# Fitting antibody loops to the helices of an Spx/MgsR regulator

On one helix of our target, an Spx/MgsR family transcriptional regulator, sits a glutamate that both chains of an antibody Fv reach toward. Around it lie other acidic residues and a hydrophobic patch. Every structure here is computed, and each change in binding is a prediction that has not been measured.

Target sequence: MITIFTNPISIESLKAKEWLDESDIPYVEREYFDELVTLDEIKQMMTLTELGAEDLIAPEYLSLVKGTVANETVSLSELIDFIQEEPRLLKNPIIFDDKRLMTGFNEDEIQKFIPKEILSIEELDYFTEE

Starting design: VH: EVQLVQSGAEVKKPGESLKISCQAFGYILSDLYIEWIRQMPGQGLEWIGLISRLFSDANYNENFKGQATLSADKSSSTAYLQWSSLKASDTAMYFCARRRIRRATEYYTDYWGQGTMVTVSS VL: DVVMTQTPLSLPVTPGEPASISCTSGQSLVDSRGHTTYHWYLQKPGQSPKLLIYKVSNRYSGVPDRFSGSGSGTDFTLKISRVEAEDVGVYFCSQSNRYSTTFGQGTKLEIK

Predicted structure:
Amino acid sequence: MITIFTNPISIESLKAKEWLDESDIPYVEREYFDELVTLDEIKQMMTLTELGAEDLIAPEYLSLVKGTVANETVSLSELIDFIQEEPRLLKNPIIFDDKRLMTGFNEDEIQKFIPKEILSIEELDYFTEE
Amino acid sequence: EVQLVQSGAEVKKPGESLKISCQAFGYILSDLYIEWIRQMPGQGLEWIGLISRLFSDANYNENFKGQATLSADKSSSTAYLQWSSLKASDTAMYFCARRRIRRATEYYTDYWGQGTMVTVSS
Amino acid sequence: DVVMTQTPLSLPVTPGEPASISCTSGQSLVDSRGHTTYHWYLQKPGQSPKLLIYKVSNRYSGVPDRFSGSGSGTDFTLKISRVEAEDVGVYFCSQSNRYSTTFGQGTKLEIK
Repeated sequence: MITIFTNPISIESLKAKEWLDESDIPYVEREYFDELVTLDEIKQMMTLTELGAEDLIAPEYLSLVKGTVANETVSLSELIDFIQEEPRLLKNPIIFDDKRLMTGFNEDEIQKFIPKEILSIEELDYFTEE
Repeated sequence: EVQLVQSGAEVKKPGESLKISCQAFGYILSDLYIEWIRQMPGQGLEWIGLISRLFSDANYNENFKGQATLSADKSSSTAYLQWSSLKASDTAMYFCARRRIRRATEYYTDYWGQGTMVTVSS
Repeated sequence: DVVMTQTPLSLPVTPGEPASISCTSGQSLVDSRGHTTYHWYLQKPGQSPKLLIYKVSNRYSGVPDRFSGSGSGTDFTLKISRVEAEDVGVYFCSQSNRYSTTFGQGTKLEIK
């Protein structure tokens, strides 16, 4: 099941939802401004990233997040606390299932969420009806 | 060790404007949200508004919209309260304070500045 | 806006005896988000307010355990099991959501 962490005002979130709807791919929408991000949600997303939590942080805030404690290493729990305090630090949207994650909207990258079996079945039904 | 240091006391005449500063001496992510509260002499606390220091968006008490303006300098650790066209009834102690948002459900104010006394007299 | 009503407004107490302050919210700020938190502050004479109890019943760091908070819905209570001279000041209840805060009128606690 695909989850979209969205800002409902974001143009990229709208584009991602439209693409999934037009592709007949089910998803669950999770709006993180109204319901704050949980620890379990952050941990789940982090397992799907290459660099961990910093892959979830919007680029313009990376230096702030990395420098959160002067001359000290920021712990994972401290970073999660900052994300929960201010979800606007996150990239928007974050799109993921149990195997993969992407951020923002990219029409080429989002295609990785198309189930091959579903697409193949629909193509076979189309060609065999004649 | 969050510290909020406010600008000094001011004496004003009716019709003049006011700009109070609130300087935070901590890391910006530790004190992202600054709110402003005033206390007229011998009276209770009146909430004025809340600002995000990083995003500069503000929420106001409806009673003070059009009079109070909150701002923050993104490159410094300073938030500002501006008040247009002061009246004698605006004589009060003005506080800035840090608002915390923890675990989705914890919204509390844990550090207060020392206050700025503003006296408006004709 | 939301009205918060404290009772009593003035509370003379003999040292060593208990004290109780009530706070009632006329309407919760929670309507749009489902999340609102209630707090108690003490303003000692000549000082800025300080947080005592957050989220109904949690004592803030450094607050003595003679202070306790309770309540549900729109009715909240602060209790001091044995009042000491240093507890003199004005007590405020408050209600906060993510975007705003409302304060009660204050209760002035004095030593008889």

Heavy and light chain residues carry the prefixes H: and L:, and target residues have none. Numbering is sequential along each chain. The glutamate is E85, which initially meets H:Y33, H:R100, H:I101 and L:R98. Each variant is built on, and compared with, the best design so far, called the reference.

## The aromatic contacts and the hydrophobic patch

Q: H:Y33 rests on E85 and hydrogen bonds to E86, while H:F55 lies against Y61, E86 and R88. What do H:Y33R and H:F55W do together?

A: They give a predicted loss. The variant cannot be placed reliably on the target, so contacts cannot tell us which substitution is responsible.

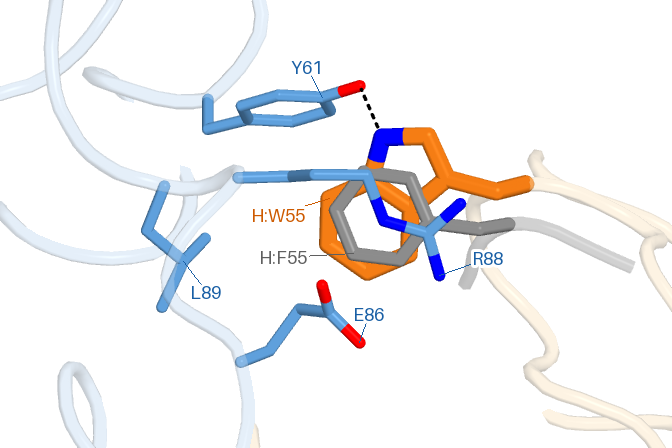
H:F55W, with the old side chain gray, the new one orange, and target residues Y61, E86, R88 and L89 blue. In every panel, a dashed line is a polar contact in that particular model; a bond that most other predictions lack is treated as absent in the text.

Q: H:L29 nestles among V65, F82 and L89. How does H:L29D fare?

A: The predicted loss is large, and no dependable pose emerges. Aspartate probably pays heavily to shed water among nonpolar neighbors that cannot balance its charge.

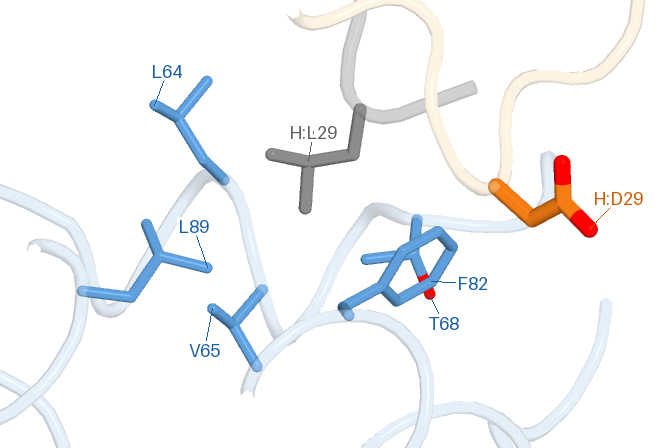
H:L29D overlaid on the reference pose, near V65, F82 and L89.

Q: H:Y27 lies on G67 and T68 and hydrogen bonds to the L64 and G67 backbones. H:L32 touches E86, H:F55 meets Y61, E86 and R88, and L:R98 bonds to the E85 backbone. What about H:Y27N, H:L32H, H:F55E and L:R98L?

A: This set is computed to be strongly unfavorable, with its placement uncertain. A new glutamate beside E86 could be repelled, though that effect is not isolated.

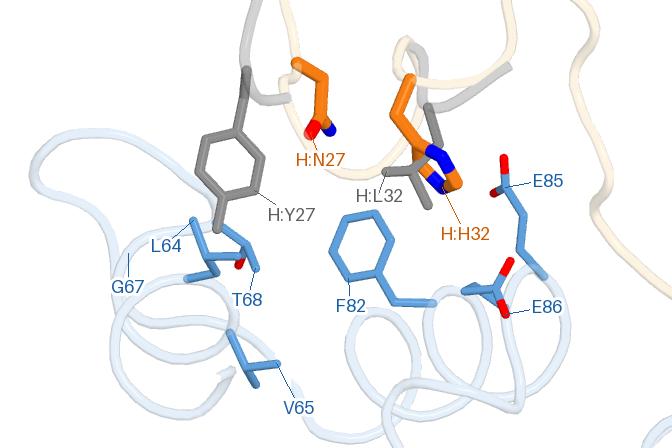
H:Y27N and H:L32H overlaid on the reference pose, near L64, G67, T68 and E86.

Q: What if H:Y27I alone replaces that tyrosine beside L64, G67 and T68?

A: It is expected to hurt. Isoleucine finds no lasting partner, and H:L29 loses V65. The missing ring and hydrogen-bonding hydroxyl are the likely cost.

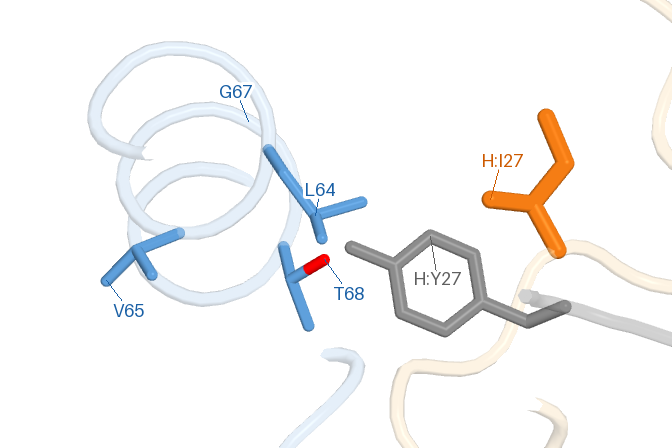
H:Y27I beside L64, V65, G67 and T68.

## CDR-H1 and the third loops of both chains

Q: H:I28 leans on L64, and H:A104 on L36. What comes of H:I28T with H:A104G?

A: A predicted gain, making this the reference. H:T28 only grazes L64, G67 and F82, and H:G104 brushes L36 and Q84. H:L29 picks up L64 and L:R33 bonds to the D34 backbone, while the bonds from H:Y27 to L64 and L:R98 to E85 disappear. Smaller side chains may let the loops settle differently, but neither substitution can be singled out.

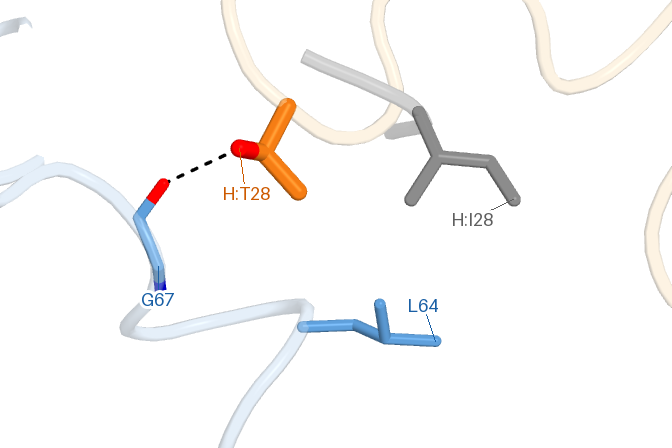
H:I28T near L64 and G67, with the old binder overlaid on the new pose.

Q: H:G26 has no regular partner, and L:R98 now rests on L36. How do H:G26D and L:R98H compare?

A: The pair is computed to be unfavorable. The binder shifts, with the aspartate unengaged and the histidine just reaching E85. That glutamate loses its packing with H:Y33 and its salt bridge to H:R100, which may explain the result.

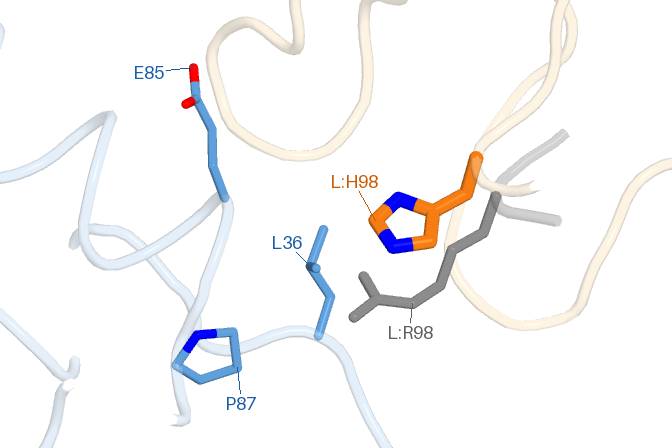
L:R98H with L36, E85 and P87.

Q: H:L29 contacts L64, V65 and F82, H:S52 skims E86 and R88, H:R100 pairs with E85, and H:T105 has no stable contact. What follows from H:L29K, H:S52R, H:R100Y and H:T105I?

A: A large predicted loss follows, without a trustworthy pose. Charge in the hydrophobic patch is a plausible cause, as with H:L29D, but so is removing the salt bridge.

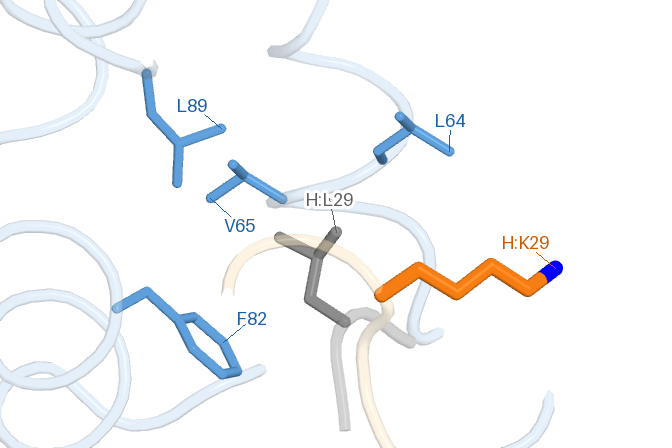
H:L29K overlaid on the reference pose, among L64, V65, F82 and L89.

Q: H:S30 and H:D31 make no persistent contact, H:R102 forms a salt bridge with D81, and H:R103 grazes Q84. What do H:S30P, H:D31V, H:R102K and H:R103G bring?

A: They are expected to help, and all four enter the reference. H:P30 settles against F82, H:K102 keeps the salt bridge, H:V31 stays unengaged and H:G103 still grazes Q84. H:T105 gains L36, while L:R33 loses its bond to the D34 backbone. Proline may add nonpolar contact and stiffen the loop, though its own share is unknown.

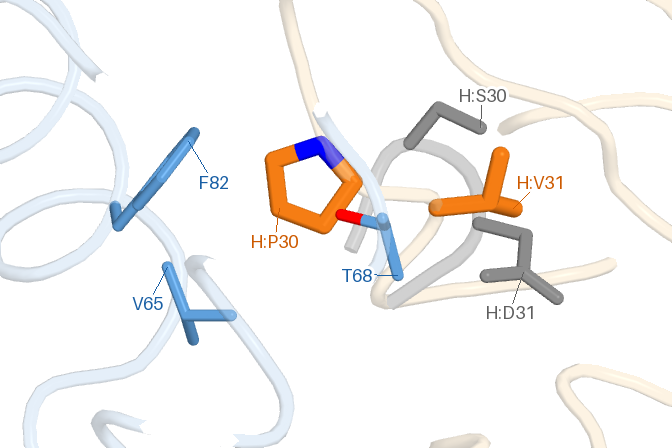
H:S30P and H:D31V near V65, T68 and F82.

## CDR-H2 and its neighbors

Q: H:R53 only brushes T68. Does H:R53L matter?

A: It is computed to be favorable and is carried forward. The leucine holds no steady contact itself, but H:T28 now lies against T68 and V74, and H:L29 also reaches V74. The benefit seems indirect, perhaps because removing a long, charged side chain lets CDR-H1 sit closer.

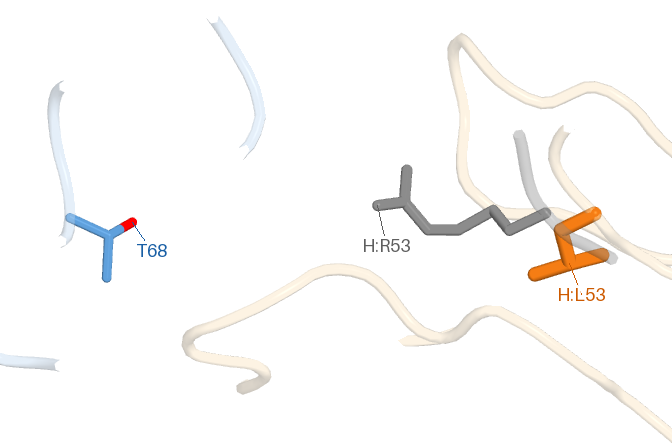
H:R53L and target residue T68.

Q: H:F55 still lies against Y61, E86 and R88. What happens with H:F55I?

A: The result is a large predicted loss. Isoleucine keeps Y61 and R88 but misses E86, and H:T28 loses T68, although some packing appears elsewhere. A flat ring probably spans this surface better than a short, branched chain.

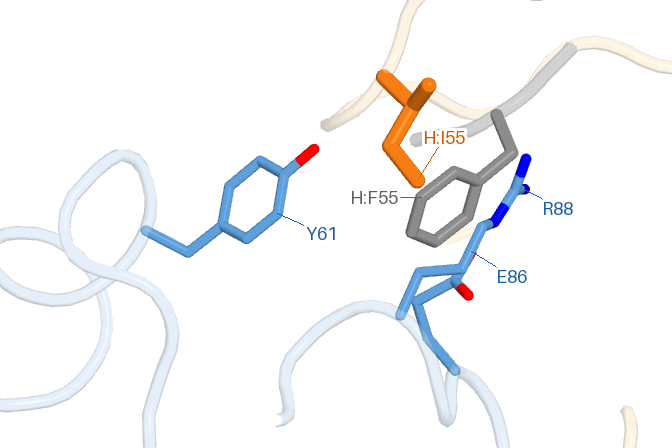
H:F55I with Y61, E86 and R88.

Q: What about enlarging the same ring with H:F55W, alongside H:K102G, whose lysine by now barely reaches D81?

A: This is expected to hurt badly. Tryptophan keeps the phenylalanine's partners and glycine skims L36 and Q84, but packing is lost between H:T28 and T68, H:L32 and E86, and H:I101 and E85. Extra bulk, a looser CDR-H3 or the missing positive charge could each contribute.

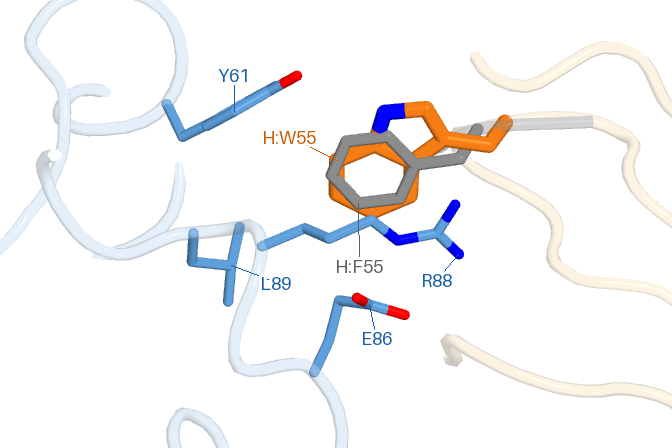
H:F55W with Y61, E86, R88 and L89.

## Around F82, E85 and E86

Q: H:L32 sits across F82, E85 and E86. How does H:L32V do?

A: Valine brings a predicted loss. It keeps the same partners, while H:T28 loses T68, H:L29 gains E78 and L:R98 gains L36. These contacts offer no clear explanation.

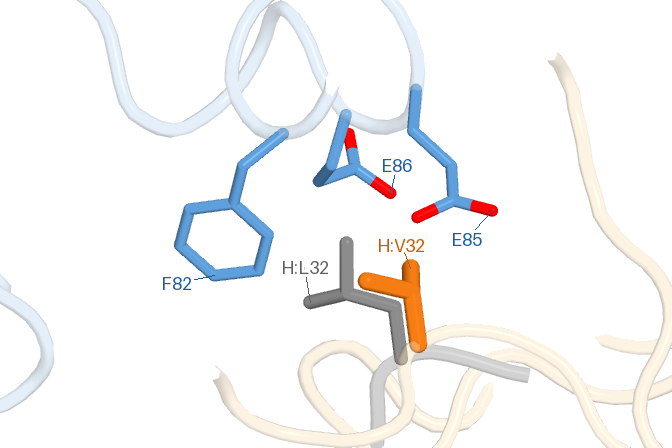
H:L32V beside F82, E85 and E86.

Q: H:Y33, H:R100 and H:I101 all hold E85, H:Y33 also bonds to E86, and H:G104 brushes L36 and Q84. What is the effect of H:Y33H, H:R100P, H:I101L and H:G104A?

A: The combination is computed to be strongly unfavorable. The binder moves, leaving H:H33 and H:P100 without steady partners. H:L101 lands on T68 and F82, and H:A104 on F82. L:R98 forms a salt bridge with E85, apparently too little to replace the former network.

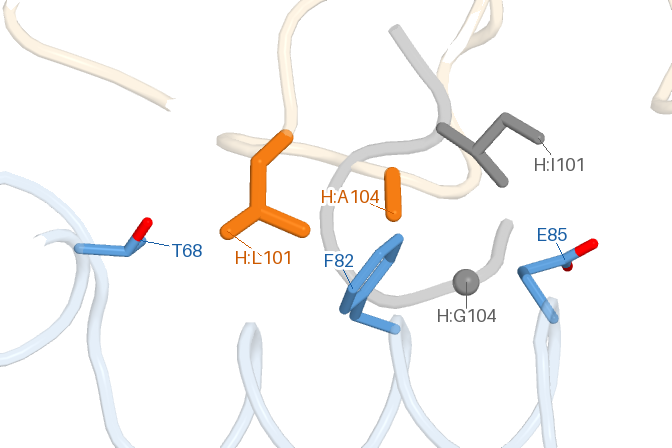
H:I101L and H:G104A near T68, F82 and E85, with the old binder overlaid on the new pose.

Q: H:T28 meets T68, T73 and V74; H:L29 meets V65, V74 and F82; H:L32 covers F82, E85 and E86; and H:G103 skims D81 and Q84. Where do H:T28A, H:L29P, H:L32F and H:G103I lead?

A: To a predicted loss. In a shifted pose, H:A28 only grazes T68 and V69, H:P29 and H:F32 disengage, and H:I103 rests on L36. Giving up so much CDR-H1 packing likely outweighs that new contact.

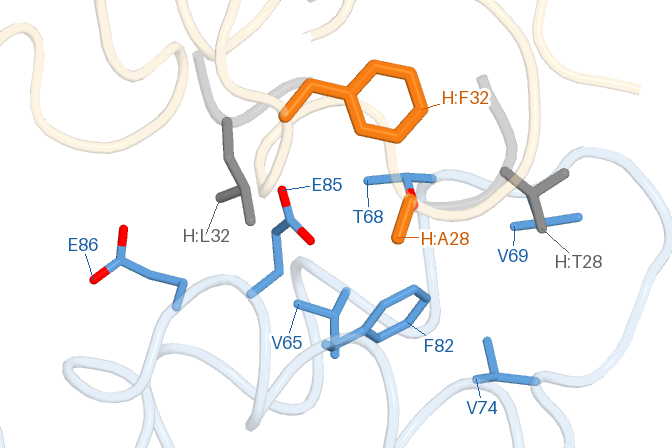
H:L32F and H:T28A near T68, V69, V74, F82, E85 and E86.

## The whole interface

The best design is the reference established by H:R53L, which also carries H:I28T, H:S30P, H:D31V, H:R102K, H:R103G and H:A104G. It shows a large predicted gain over the start, with moderate confidence in the modelled interface.

Final design: VH: EVQLVQSGAEVKKPGESLKISCQAFGYTLPVLYIEWIRQMPGQGLEWIGLISLLFSDANYNENFKGQATLSADKSSSTAYLQWSSLKASDTAMYFCARRRIKGGTEYYTDYWGQGTMVTVSS VL: DVVMTQTPLSLPVTPGEPASISCTSGQSLVDSRGHTTYHWYLQKPGQSPKLLIYKVSNRYSGVPDRFSGSGSGTDFTLKISRVEAEDVGVYFCSQSNRYSTTFGQGTKLEIK

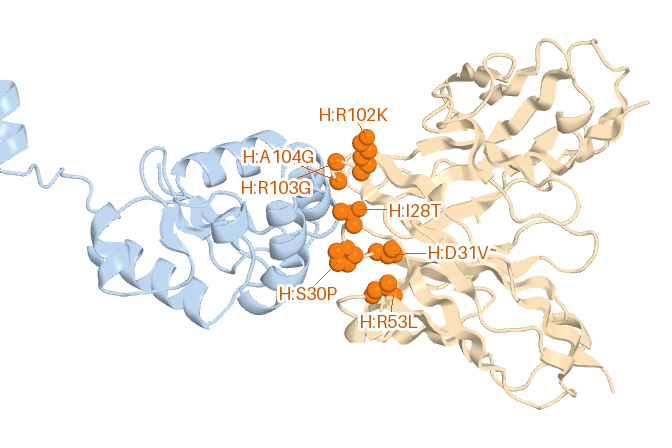
The final complex, with the target pale blue, the binder pale orange and side chains that differ from the start as orange spheres.

On the hydrophobic patch of L64, V65, V74 and F82, the predictions favor close nonpolar packing from H:L29, H:P30 and H:L32, with H:T28 against T68. The threonine and proline are supported only as members of groups. Nearby, leucine is preferred to arginine at H:53, even without a steady contact of its own.

On the charged side, they favor keeping H:Y33, H:R100 and H:I101 around E85 and E86, with a phenylalanine at H:55 spanning Y61, E86 and R88. The salt bridge from H:D57 to R88 is also present, though untested.

The substitutions to avoid, by these predictions, are those that put charge at H:29, trade the rings at H:27 or H:55 for isoleucine, or shorten H:L32 to valine. Staying hydrophobic is not enough at these positions, since reach and shape appear to count too.